Q: What surface of the target does this binder cover?

A: The target is the 50S ribosomal protein L35Ae from Conexivisphaera calida. The binder, a 64-residue minibinder, lays two helices across a patch of strands and loops rich in arginine and lysine, with exposed isoleucines among them. All structures and binding effects discussed here are computed, not measured.

Q: The target sequence is: MGPSMRAIIVGYRRGPGKIYQDVALVRVLSWDRSTDLRGWNVVAVDAKGNRYEGIVIRRHGNGDVVRVRFKPNLPGQMIGHPVDMQPGPNMKAN

The starting binder, our first lead, is: MSEEERRERLEELLEDLGDILDMMGILINEMQQPEVPEKRKRRTRDIIIDMVKEFVRDLREVLA

Computed backbone of the complex, before any changes:
């Protein structure tokens, strides 16, 4: 598989009158933004070892933040925690 | 709701539609690769269905 990337959960997507509890905002560390991350897997593991998986939807804004859909929802206590990102199944690094 | 609030909600719904379209692109790519497990393809599809249902519900609330 291609290289993994490290990231940090920074919050949930919000809009006027709505919090998207199933969409986390994830800041990707050391991302040069030339790599298209859509469809990548995101794995979060809590202190008890529970594993949560998400799929990158697309960029959020113009910085290093992406929208990640978790099903089931990521618990709020995961905000601020590091996560690992990897290419999706059978996606090639190049 | 105020006119400004309605406009902001509609702009956010356009962003939601963009998210749905990007997820559809992800599914199309997965469907073209036979090595992608069927379980993953179904998961991607089910997520899109949920997103569309939420979008329609939110749009009806704005139009009400």
């Amino acid at each position: 598989m291609g290289p993994s990337m490290r990231a940090i959960i920074v919050g949930y997507r919000r809009g006027p009158g709505k919090i998207y509890q199933d969409v986390a905002l994830v800041r990707v560390l050391s991302w040069d933004r030339s790599t298209d991350l859509r469809g990548w897997n995101v794995v979060a593991v809590d202190a008890k070892g529970n594993r949560y998986e998400g799929i990158v939807i697309r960029r959020h804004g113009n910085g290093d933040v992406v929208r990640v859909r978790f099903k089931p929802n990521l618990p709020g206590q995961m905000i601020g925690h590091p996560v690992d990102m990897q290419p999706g199944p059978n996606m090639k690094a190049n | 709701m105020s006119e400004e609030e309605r406009r902001e909600r509609l702009e956010e719904l356009l962003e939601d539609l963009g998210d749905i379209l990007d997820m559809m692109g992800i599914l199309i790519n997965e469907m073209q690769q036979p090595e992608v497990p069927e379980k993953r393809k179904r998961r991607t599809r089910d997520i899109i269905i949920d997103m569309v249902k939420e979008f329609v519900r939110d749009l009806r609330e704005v139009l009400a």

The first step is D46F, in the binder's second helix, where the aspartate only grazes target K71. Does this variant show enhanced predicted affinity over the current lead?

A: No, diminished. The variant has no reliable placement on the target, so its contacts can't be read. An acid may suit the neighborhood of a lysine better than a bulky ring does.

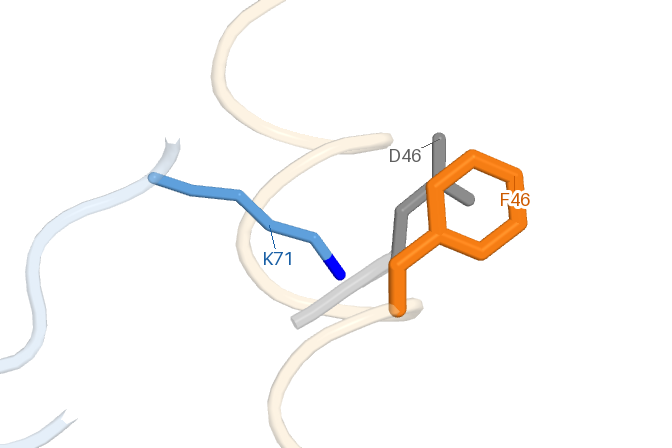
D46F beside target K71, with the old side chain in gray, the new one in orange and target residues in blue. Here and below, any dashes link polar atoms that lie close in one sampled model; the description keeps to bonds found in a majority of the models.

Q: In the same helix, T44 brushes target I55. Which direction does the predicted affinity move with T44V?

A: Upward, and this becomes the current lead. Valine still only brushes I55, and binder E8 loses its packing on target P16, so the contacts don't explain the gain. Trading a hydroxyl for a methyl plausibly suits a nonpolar neighbor.

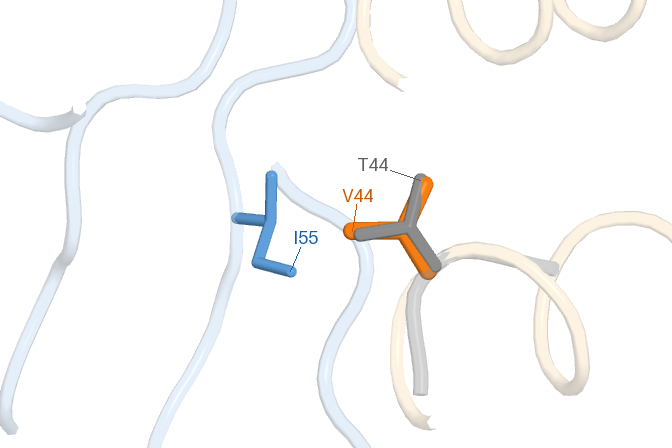
T44V beside target I55.

Q: Binder R40, in the second helix, hydrogen-bonds to target N41 and the backbone of G39, and rests against target I55 and P89. Would you keep R40N or drop it?

A: Drop it; predicted binding suffers badly, and no dependable complex emerges. Asparagine can form hydrogen bonds, but it probably lacks the reach to make these while also covering the nonpolar residues.

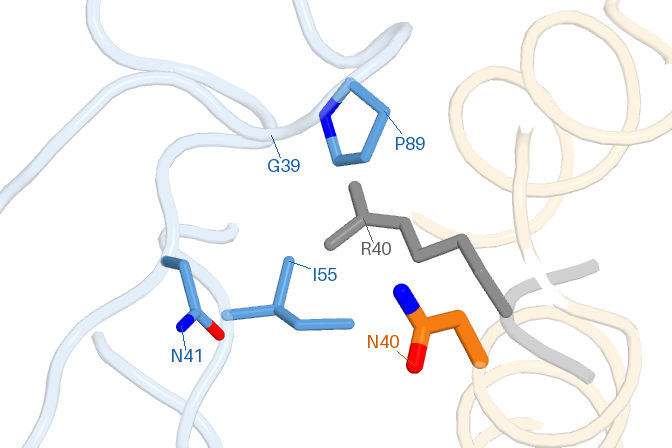
R40N with target G39, N41, I55 and P89.

Q: E30, in the binder's first helix, makes slight contact with target P89. Is E30I likely to make the binder stickier?

A: No, likely much less sticky, with the binder's position left uncertain. So slight a contact doesn't account for that. Losing a negative charge against a basic target may contribute.

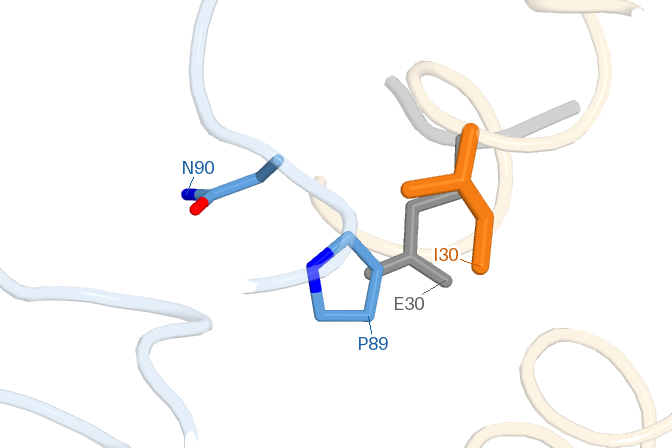
E30I near target P89 and N90.

Q: D16, in the first helix, forms a salt bridge with target R13 and both hydrogen-bonds to and packs against target Y20. If D16E were adopted, would it be worth keeping?

A: No, predicted binding declines. Glutamate keeps the R13 bridge but loses Y20. Binder E15 and D22 also lose contacts with target R58, though binder E8 and M51 gain packing. Charge alone seems insufficient here, and the extra methylene may spoil the fit.

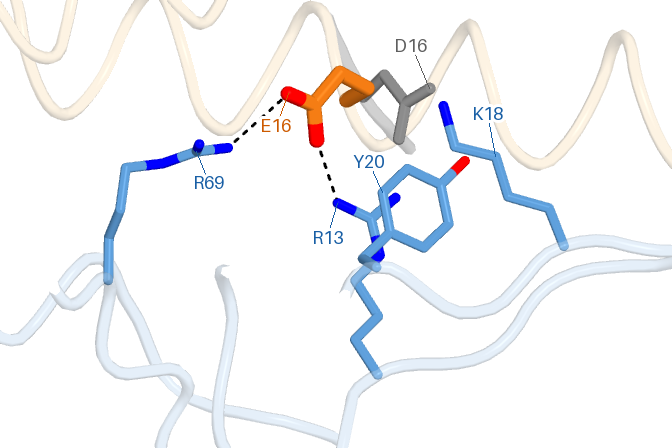
D16E with target R13, K18, Y20 and R69.

Q: M23, in the first helix, lies against target I57. Will M23F let the binder engage the target more strongly?

A: No, far less strongly by prediction, and no trustworthy binding arrangement is found. Both side chains are hydrophobic, so shape is the likely issue: methionine can bend around I57 where a rigid ring may not fit.

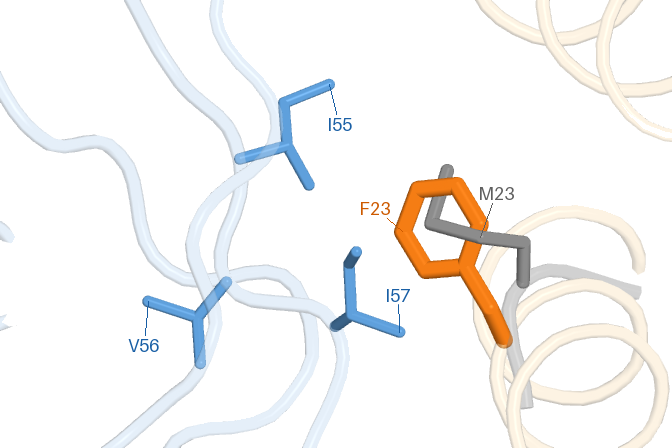
M23F, overlaid on the lead's pose, with target I55, V56 and I57.

Q: Binder G18, in the first helix, grazes target R58. Binder R43, in the second, hydrogen-bonds to the backbone of target E53 and packs against I55. Does G18A+R43M show enhanced predicted affinity?

A: No, diminished. A18 makes no lasting contact. M43 lies against target E53, G54 and I55 but lacks the hydrogen bond, and binder E15 and D22 lose contacts with target R58. Either loss could matter, and the two replacements can't be separated.

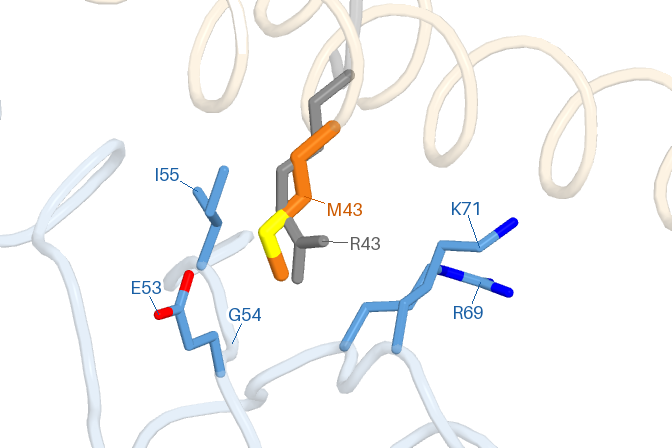
R43M with target E53, G54, I55, R69 and K71.

Q: E15, in the first helix, forms salt bridges with target R58 and R67, plus a backbone hydrogen bond with R58. Which way does the predicted affinity move with E15S?

A: Sharply downward. Serine hardly reaches R58, and the bridges are gone. A new bridge from binder E54 to target R69 doesn't compensate. These arginines appear to need a long, negatively charged partner.

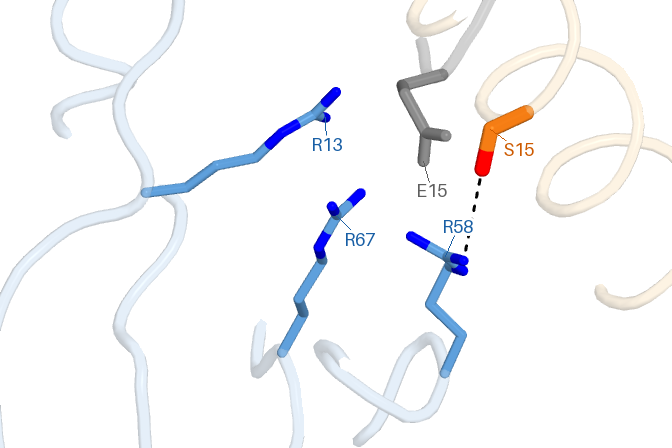
E15S with target R13, R58 and R67.

Q: E15F+Q33Y changes that same arginine-binding glutamate, along with Q33 in the binder's loop, which skims target N90. Keep it or drop it?

A: Drop it; predicted binding suffers greatly, and the binder finds no convincing position. Losing the acid is a plausible cause, given the serine result, but Y33 may share the blame.

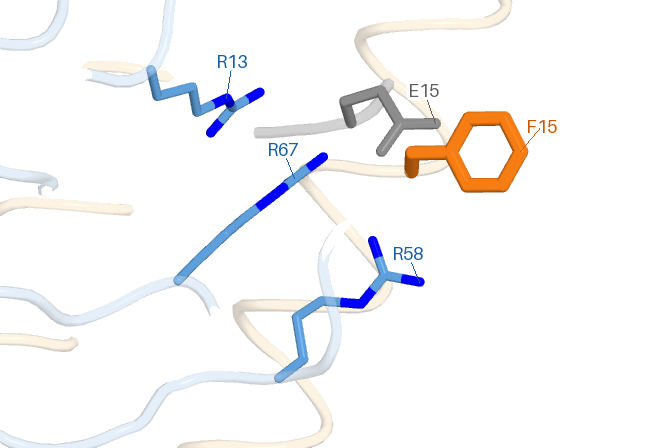
E15F with target R13, R58 and R67.

Q: Back at D16, the partner of target R13 and Y20, is D16F likely to make the binder stickier?

A: No, likely less sticky. The ring packs against Y20 but offers neither a salt bridge nor a hydrogen bond, and binder E15 loses its bonds to target R58. Packing alone apparently can't replace the polar contacts.

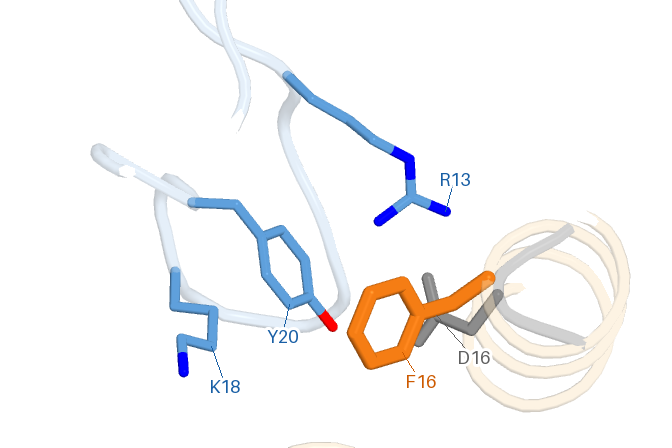
D16F with target R13, K18 and Y20.

Q: If D16Y were adopted at that same spot between target R13 and Y20, would it be worth keeping?

A: Not especially; predicted binding barely changes, so the lead stands. Tyrosine packs against target R13, D22 and V23 and hydrogen-bonds to that D22. Elsewhere, packing is gained on target I57, R69 and K71, while bridges to R38 and R58 are lost. Aspartate and tyrosine each make a hydrogen bond here that glutamate and phenylalanine don't, which may explain their advantage.

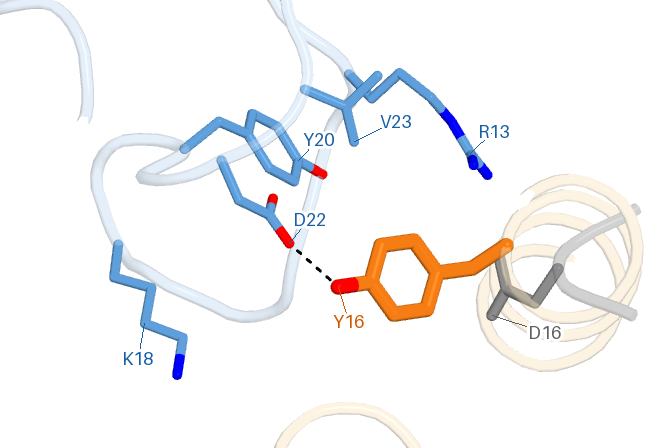
D16Y with target R13, K18, Y20, D22 and V23.

Q: Binder I26, in the first helix, rests on target R38 and G39, while Q33 skims target N90. Will I26Y+Q33I let the binder engage more strongly?

A: No, much less strongly in the prediction. Y26 retains G39 but loses R38, and I33 packs against N90. Farther off, binder E12 loses target R13, G15 and P16, and binder R9 comes close to the like-charged R13. The helix may have shifted, though neither replacement can be singled out.

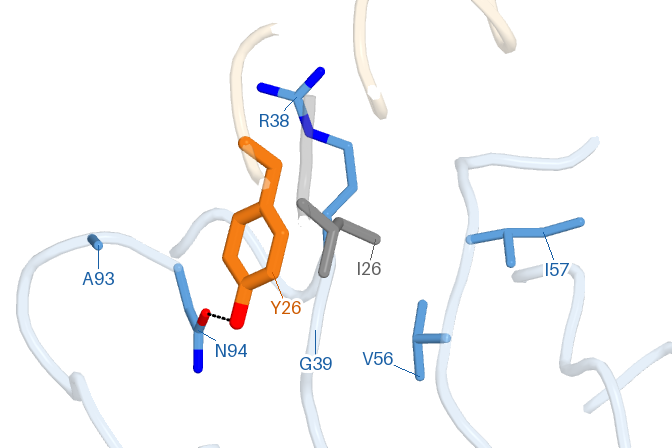
I26Y with target R38, G39, V56, I57, A93 and N94.

Q: R43A shortens the binder arginine that reaches the backbone of target E53 and lies on I55. Does it show enhanced predicted affinity?

A: No, greatly diminished, with no well-defined complex. Alanine presumably supplies neither the hydrogen bond nor the packing. The milder decline with G18A+R43M fits the idea that a long side chain preserves part of this position's role.

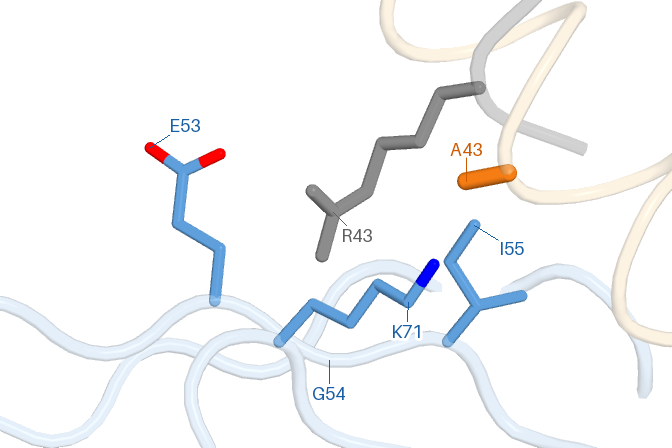
R43A with target E53, G54, I55 and K71.

Q: In the first helix, binder R9 now only grazes target P16, and I26 sits on target R38 and G39. Which direction does the predicted affinity move with R9K+I26R?

A: Strongly upward, and both replacements join the current lead. K9 still only grazes P16. R26 keeps the packing and adds a hydrogen bond to the backbone of target R38, despite their like charges. Binder K39 also gains a bridge to target E53, and binder D19 and I47 gain packing, while binder E12 and E15 lose some contacts. The backbone bond is an appealing explanation, but neither replacement appears alone.

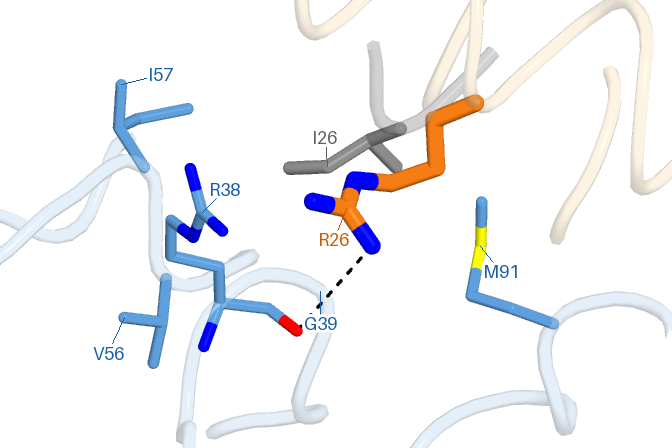
I26R with target R38, G39, V56, I57 and M91.

Q: I28, in the first helix, has no consistent contact with the target. Would you keep I28A or drop it?

A: Keep it; predicted binding improves, making this the current lead. Alanine doesn't touch the target either, but binder D58 gains a hydrogen bond to target Y20. The effect is presumably indirect, perhaps because alanine favors a helix more than isoleucine does.

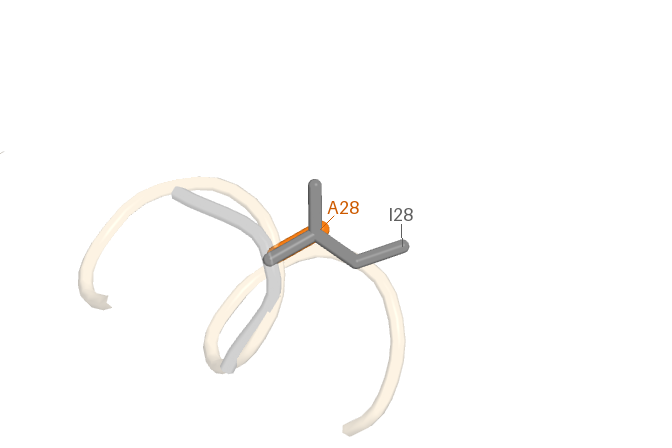
I28A, with no target residue close enough to be drawn.

Q: Binder D19, in the first helix, packs against target I57 and R58 and forms a salt bridge with R58. Binder D58, in the second, bridges to target K18 and hydrogen-bonds to Y20. Is D19I+D58G likely to make the binder stickier?

A: No, likely far less sticky, and the binder can't be placed reliably. Both replacements remove acids paired with basic residues, and glycine may also loosen the helix. Their separate shares are unknown.

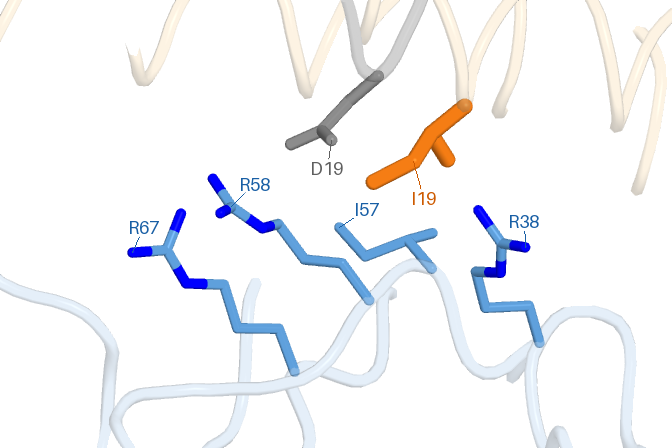
D19I with target R38, I57, R58 and R67.

Q: Binder E54, in the second helix, packs against target Y20 and bridges to R69, while sitting near the target's like-charged D22. If E54P were adopted, would it be worth keeping?

A: No, predicted binding declines steeply, leaving no credible complex. Proline cannot form the bridge and tends to break helices, which probably outweighs any relief of repulsion.

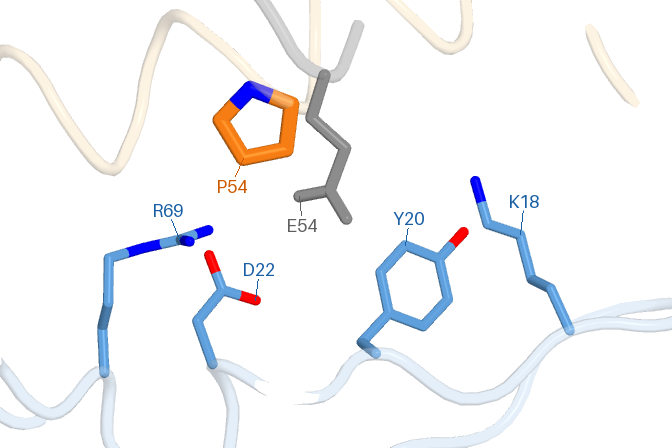
E54P with target K18, Y20, D22 and R69.

Q: Which design is best overall?

A: The one carrying R9K+I26R+I28A+T44V. Its predicted binding is far better than the start's, and its interface is modelled with confidence. Its sequence is: MSEEERREKLEELLEDLGDILDMMGRLANEMQQPEVPEKRKRRVRDIIIDMVKEFVRDLREVLA

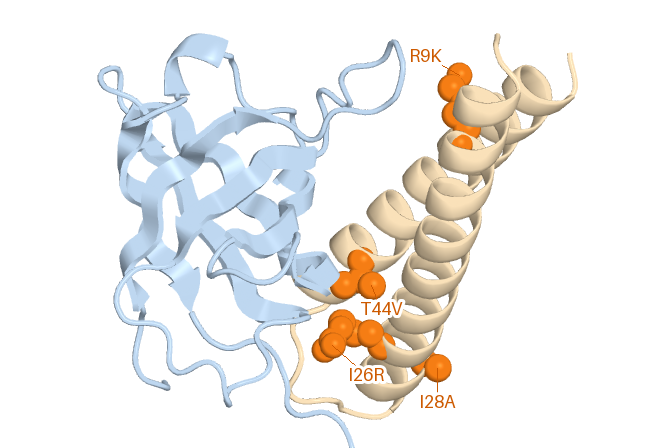
The final complex, with the target in pale blue, the binder in pale orange and side chains that differ from the start as orange spheres.

Q: What does this target want from a binder?

A: The predictions favor acids facing its basic residues. In the best design, binder E15 and D19 pair with target R58, D16 with R13, D22 with R38, D50 with K71, E54 with R69 and D58 with K18. Position 16 also tolerates tyrosine.

They favor flexible or modest-sized nonpolar side chains over the target's isoleucines: binder M23 and M51 on I57, and V44 and I47 on I55. Long arginines suit the polar edges of that patch, with binder R40 reaching target G39 and N41, R43 ending up in a salt bridge with target E53, and R26 reaching the backbone of target R38, though R26 arrives only together with K9. Alanine is preferred to isoleucine at position 28, away from the interface.

They disfavor shortening the arginines at 40 and 43, removing the acid at 15, lengthening it at 16, placing phenylalanine at 16, 23 or 46, and putting proline in the second helix at 54. Even the lightly touching E30 and D46 fare better than the hydrophobic replacements tried there.